Designing a minibinder against bacterial guanine deaminase

A leucine near the end of a helix is the landmark of this site on bacterial guanine deaminase, a hydrophobic side chain among largely polar neighbours. The binder is a helical miniprotein of 90 residues. All structures here are computed, and every effect comes from a prediction of the interface rather than a measurement.

Target sequence: MTFQPSILEIQLPDWIDTFLRERPGYISPVEDRMSFVIEAAQLNVFKGTGGPFAAAVFETESGKLVSLAVNLVTSGGLSILHAEMLALALAQRKVGTYDLGRYDVPGHDLVASAEPCAMCLGAIPWSGVRRVIVGASDSDVRAIGFDEGPKIKDWKSELEKRGIATICDVRREAAVQVLLNYSLQGGKIYNSRESG

Starting binder: MSRKELKDKAEKLVEEYAEKLKAFDDDYGIKLYRFNLYYRLLAFAKKFSDDDDEDENKILEKYLKEVENAKSEEELEKASKILNELVKKK

Modelled complex:
Amino acid sequence: MTFQPSILEIQLPDWIDTFLRERPGYISPVEDRMSFVIEAAQLNVFKGTGGPFAAAVFETESGKLVSLAVNLVTSGGLSILHAEMLALALAQRKVGTYDLGRYDVPGHDLVASAEPCAMCLGAIPWSGVRRVIVGASDSDVRAIGFDEGPKIKDWKSELEKRGIATICDVRREAAVQVLLNYSLQGGKIYNSRESG
Amino acid sequence: MSRKELKDKAEKLVEEYAEKLKAFDDDYGIKLYRFNLYYRLLAFAKKFSDDDDEDENKILEKYLKEVENAKSEEELEKASKILNELVKKK
Repeated sequence: MTFQPSILEIQLPDWIDTFLRERPGYISPVEDRMSFVIEAAQLNVFKGTGGPFAAAVFETESGKLVSLAVNLVTSGGLSILHAEMLALALAQRKVGTYDLGRYDVPGHDLVASAEPCAMCLGAIPWSGVRRVIVGASDSDVRAIGFDEGPKIKDWKSELEKRGIATICDVRREAAVQVLLNYSLQGGKIYNSRESG
Repeated sequence: MSRKELKDKAEKLVEEYAEKLKAFDDDYGIKLYRFNLYYRLLAFAKKFSDDDDEDENKILEKYLKEVENAKSEEELEKASKILNELVKKK
């Protein structure tokens, strides 16, 4: 037995491959990009493969889908497996750079079904994405019991200062419905430090 | 309808709309919202499968009918409130 593995493997749910094959590779309107992400979040809930969140990276101008991920905290057993973190990682591997805003690659959107938590907000500036598109709000997520962490006071302004545009409340009601469905079916609220 | 019949119908509708969502057309957003609302009925019927309450089942039937008949996001939003109110009482 080694002290620790030299490779950490994270496996997306097997339905994602089929989902991607059966849908367009390019999605232009921001509302449709969000609807696509919301559909993935609802399927993650429906199929029992994780929490009620999804995120995708698109090329901003062309609408090319670069990556899609869903929340895998409970199913993957790792607290960092938020959809945004996975979508960014997958996109960076596909594009071949940690900097999705590099001068010689297209600009990129991060589309998240819900407002990013403190961890994911911290990751966004280093990812190089140029625009963040949000469905459900922080209050919507907290309303079903999730801890979003210690966010910086005006995260939208802080991203804008770094040249990262933000668009919020995109398809918000549909995004909230996924959260409500997760809560209704008794989905785990993975805040950690559970008392028992 | 019984709770089991409502569950079975919701399951069929969820599967039907999962297939319909593959057609990425002008109606995609409305189909997605309808899919989410059928899933909500399925989730409710599964969670409370032992509660074959006749009055609740009538409310669930009204919800299903309102979702089926809705032609706009506004109408779907109004329909969603029917089940949301029932869930709050549980």

That leucine is the target's Leu184, and the binder initially surrounds it with Arg40, Ala43, Phe44 and Lys47 from helix 2 and Val87 from helix 4. Earlier in helix 2, Tyr28 and Leu32 lie against a second target helix, around Ser35 and Glu39. Each step modifies the working design, the best one so far.

The first step changes Asn36 to Leu and Asp53 to Glu, and brings a large predicted loss. Asn36, in helix 2, sits against the target's Gln42 and Gln177, while Asp53 is in a loop without lasting target contact. The variant cannot be placed reliably. Leucine may fit poorly between the glutamines, though neither change is tested alone.

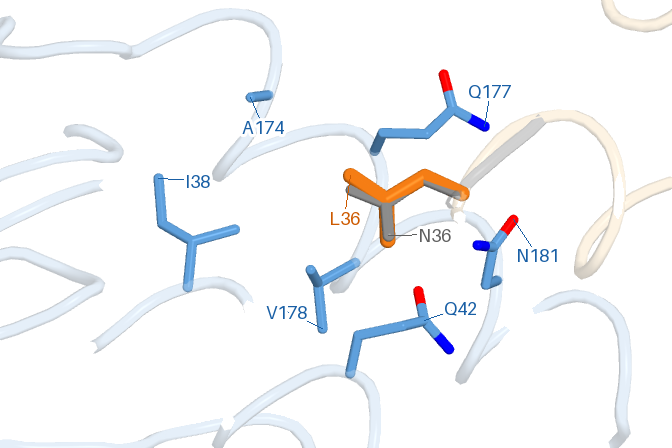
Asn36 to Leu, laid onto the earlier pose, with the old side chain gray, the new one orange and target residues, including Gln42, Gln177 and Asn181, blue. Dashes in these pictures mark polar contacts in a single prediction; the text counts only contacts that most of the models share.

Ala18 to Lys, in helix 1, is expected to hurt badly. The alanine only grazes the target's Arg23, and the variant has no dependable binding position. A long, charged side chain may lack room here, but the contacts do not settle it.

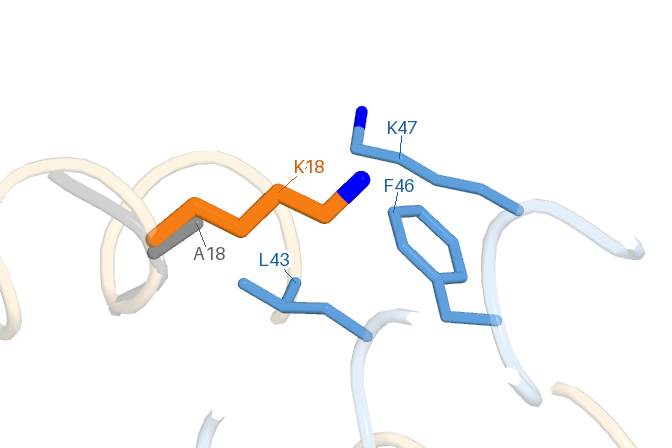
Ala18 to Lys, overlaid on the earlier pose near the target's Leu43, Phe46 and Lys47.

Ala43 to Leu with Glu77 to Asp gives a predicted gain, and both are kept. Alanine reaches only the target's Leu184, whereas leucine also meets Asn181 and Gln185. In helix 4, Asp77 stays against the target's like-charged Glu173. Fuller packing at position 43 is a plausible cause, although the pair shares the credit.

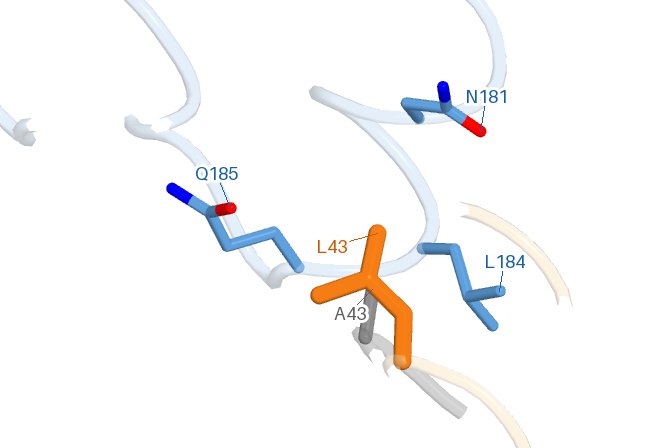
Ala43 to Leu beside the target's Asn181, Leu184 and Gln185.

Arg40 to Leu is expected to help, and joins the working design. Arginine hydrogen bonds to the target's Asn181 and the backbone of Leu180. Leucine gives up those bonds but still rests on both residues and on Leu184, which suggests that this patch has no need of a long, charged partner.

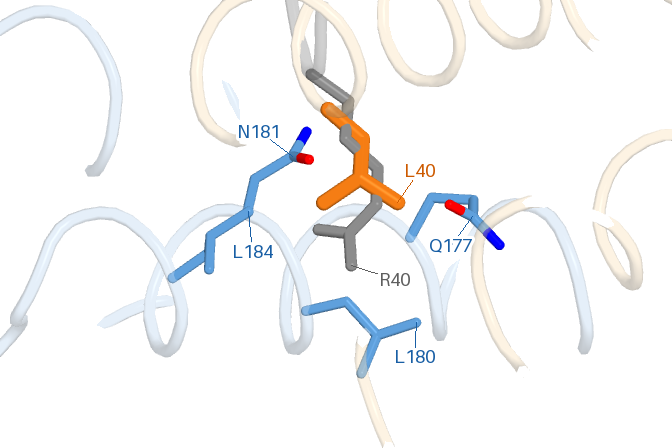
Arg40 to Leu facing the target's Leu180, Asn181 and Leu184.

With Leu32 to Tyr and Tyr33 to Lys, the design is expected to be a much weaker binder. Leu32 nestles among the target's Ser35, Ile38 and Glu39, and Tyr33 covers its Glu173, Ala174 and Gln177. No convincing complex emerges for the variant. Crowding at 32 or loss of the ring at 33 could be responsible, and both changes are dropped.

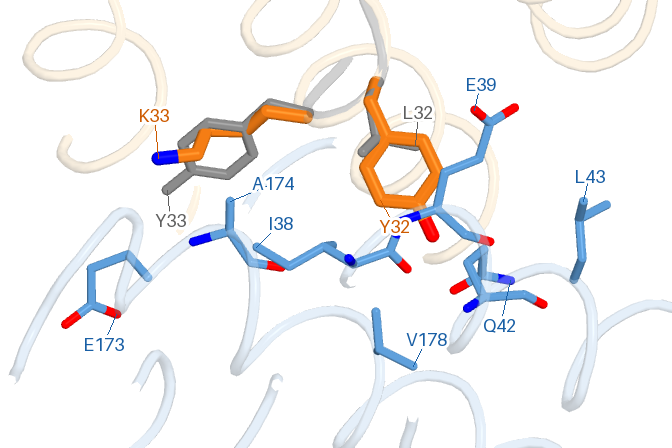
Leu32 to Tyr and Tyr33 to Lys, superposed on the earlier pose with the target's Ile38, Glu39, Glu173 and Ala174.

Lys31 to Arg and Tyr39 to Thr, both in helix 2, yield a predicted gain and are carried forward. Neither residue at 31 holds a steady contact. Tyr39 touches the target's Gln42, Phe46 and Asn181 and hydrogen bonds to Gln185, while threonine retains only Asn181. These contacts do not explain the improvement.

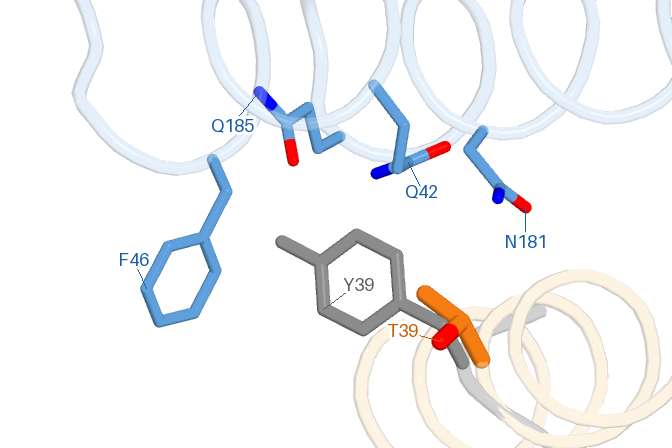
Tyr39 to Thr with the target's Gln42, Phe46, Asn181 and Gln185.

In helix 4, Glu73 to Lys with Ser80 to Asn is expected to hurt severely. Glu73 forms a salt bridge with the target's Arg171, while Ser80 just brushes its Gln177. The variant's placement is uncertain. Turning attraction into repulsion is the likely problem, though Asn80 may contribute.

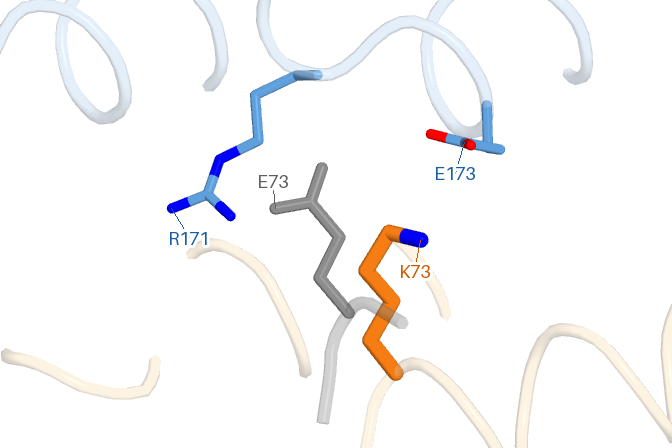
Glu73 to Lys near the target's Arg171 and Glu173.

Leu32 to Met produces a predicted loss, so leucine stays. Methionine meets the same target residues, Ser35, Ile38 and Glu39, but elsewhere helix 2 loses contacts with the target's Gln177, Leu180 and Asn181. In this version of the binder, the longer side chain may shift how the helix sits.

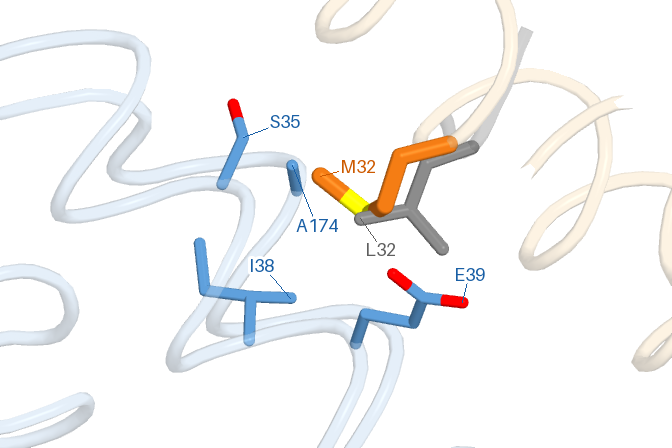
Leu32 to Met against the target's Ser35, Ile38 and Glu39.

Phe35 to Arg together with Lys47 to Phe is expected to make a far weaker binder. Both lie in helix 2, where Phe35 skims the target's Gln42 and Lys47 leans on its Leu184. Without a trustworthy model of the new complex, the damage cannot be assigned to either.

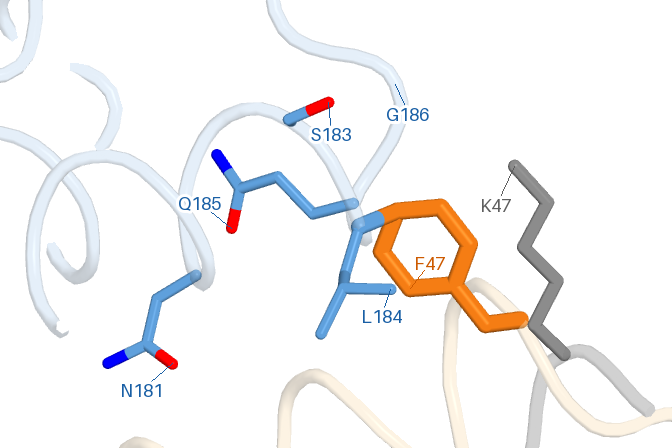
Lys47 to Phe beside the target's Ser183, Leu184 and Gln185.

Leu40 to Gly brings a predicted gain and is adopted. The side-chain packing on the target's Leu180, Asn181 and Leu184 disappears, but the binder's backbone still hydrogen bonds to Asn181. Leu83 and Val87 of helix 4 now reach Leu180, so removing bulk may let that helix settle against the target.

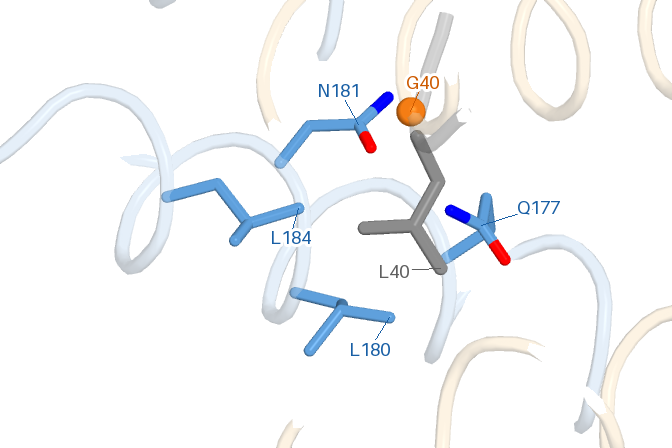
Leu40 to Gly opposite the target's Leu180, Asn181 and Leu184.

Leu21 to Ala with Leu32 to Met leaves predicted binding about level, and neither is kept. Position 21, in helix 1, is marginal to the interface with either residue, and methionine again preserves the contacts of Leu32. Its earlier cost may be offset by Ala21 or eased by Gly40.

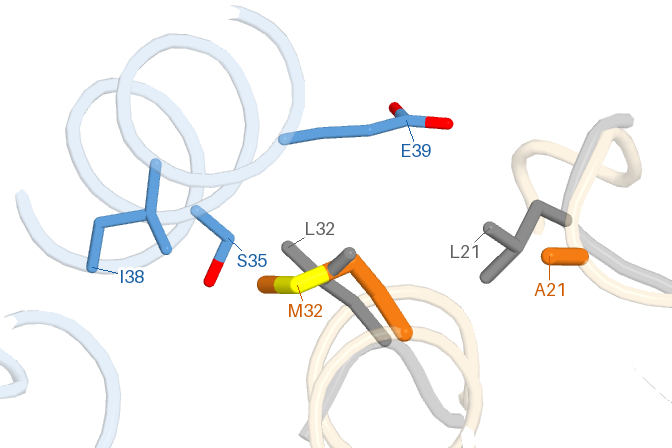
Leu21 to Ala and Leu32 to Met with the target's Ser35, Ile38 and Glu39.

Asn36 to Ala is expected to make little difference, and asparagine remains. Alanine loses the target's Gln42 but keeps the contact with Gln177 and the bond from its own backbone to Asn181. The amide therefore seems dispensable, and any trouble with leucine here more likely comes from bulk than from lost polarity.

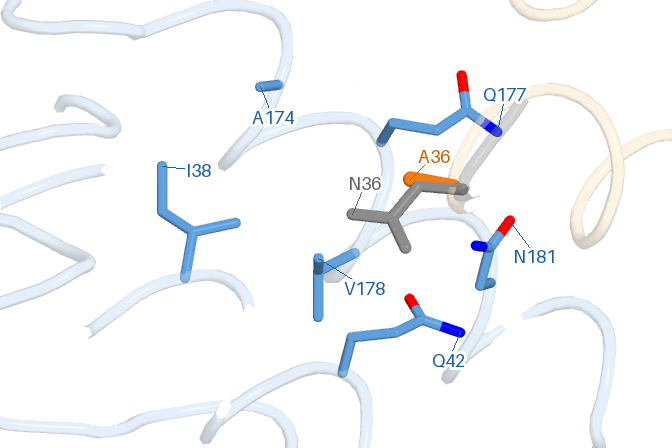
Asn36 to Ala among the target's Gln42, Gln177 and Asn181.

Tyr28 to Gln with Val87 to Leu causes a large predicted loss. The tyrosine lies across the target's Ser35, Phe36 and Glu39 and hydrogen bonds to Glu39, which glutamine scarcely reaches. Leu87 holds on to the target's Leu184, but both it and the binder's Leu83 lose Leu180. Two patches erode together, and either could matter.

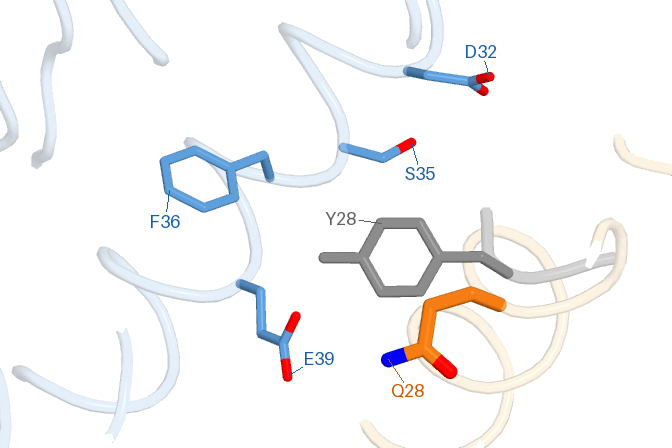
Tyr28 to Gln facing the target's Ser35, Phe36 and Glu39.

Thr39 to Tyr is predicted to be roughly neutral, so threonine stays. The ring recovers its contacts with the target's Gln42, Phe46 and Asn181 and its hydrogen bond to Gln185, with no net benefit. The earlier gain may thus owe something to Arg31, although position 40 has changed since.

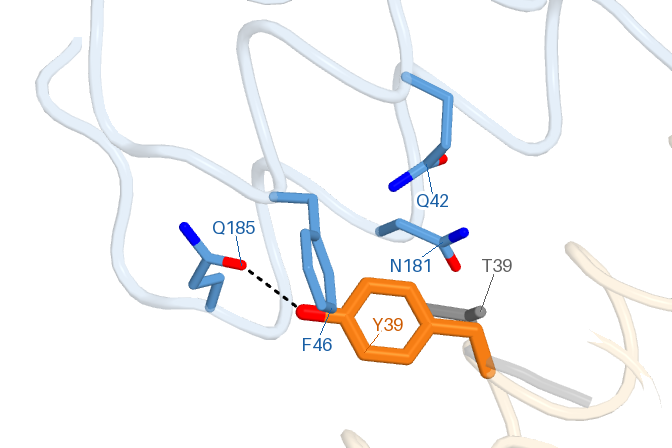
Thr39 to Tyr beside the target's Gln42, Phe46, Asn181 and Gln185.

Gly29 to Ala, early in helix 2, is expected neither to help nor to hurt appreciably, and is not retained. Both residues make only glancing contact with the target's Ser35 and Arg171. The methyl group seems tolerated, even though the binder's Tyr28 loses touch with the target's Phe36.

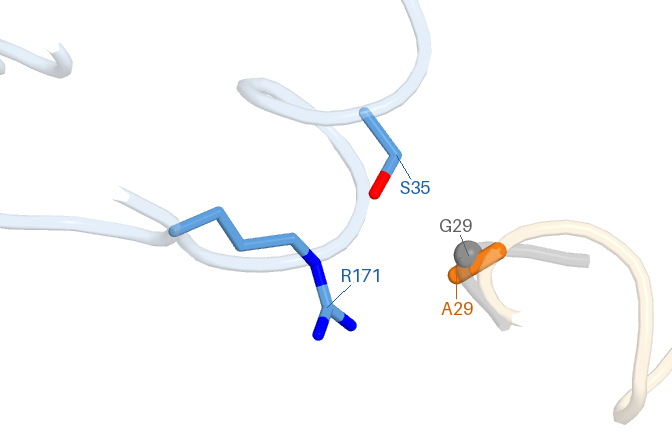
Gly29 to Ala near the target's Ser35 and Arg171.

The best design overall carries Lys31 to Arg, Tyr39 to Thr, Arg40 to Gly (by way of leucine), Ala43 to Leu and Glu77 to Asp. It is expected to be a much stronger binder than the start, and its interface is modelled with confidence.

Final binder: MSRKELKDKAEKLVEEYAEKLKAFDDDYGIRLYRFNLYTGLLLFAKKFSDDDDEDENKILEKYLKEVENAKSEEELDKASKILNELVKKK

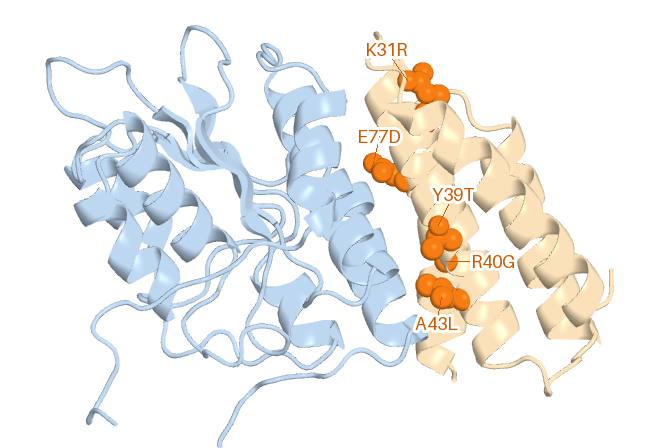
The whole final complex, with the target pale blue, the binder pale orange and the side chains that differ from the start as orange spheres.

The predictions favor a binder that lays helix 2 across both target helices and gives the target's Leu180 and Leu184 a hydrophobic cover, supplied here by Leu43, Phe44, Leu83, Val87 and the stem of Lys47. Position 40 does best as glycine, and position 36 accepts a compact asparagine or alanine, with both positions bonding to the target's Asn181 through their backbones. Toward the other end, the favored binder keeps an aromatic hydrogen bond donor at 28 for the target's Glu39, leucine at 32 against its Ile38, tyrosine at 33 over its Ala174, and an acid at 73 opposite its Arg171. Binder positions 29 and 39 allow some latitude.

The predictions argue most directly against lysine at 18, and give no reason to prefer methionine at 32. Paired changes also counsel against more bulk at 32 or 36, a positive charge at 73, removing the rings at 28 or 33, and combining Arg35 with Phe47. On this surface, a close fit appears to count for more than adding side-chain hydrogen bonds.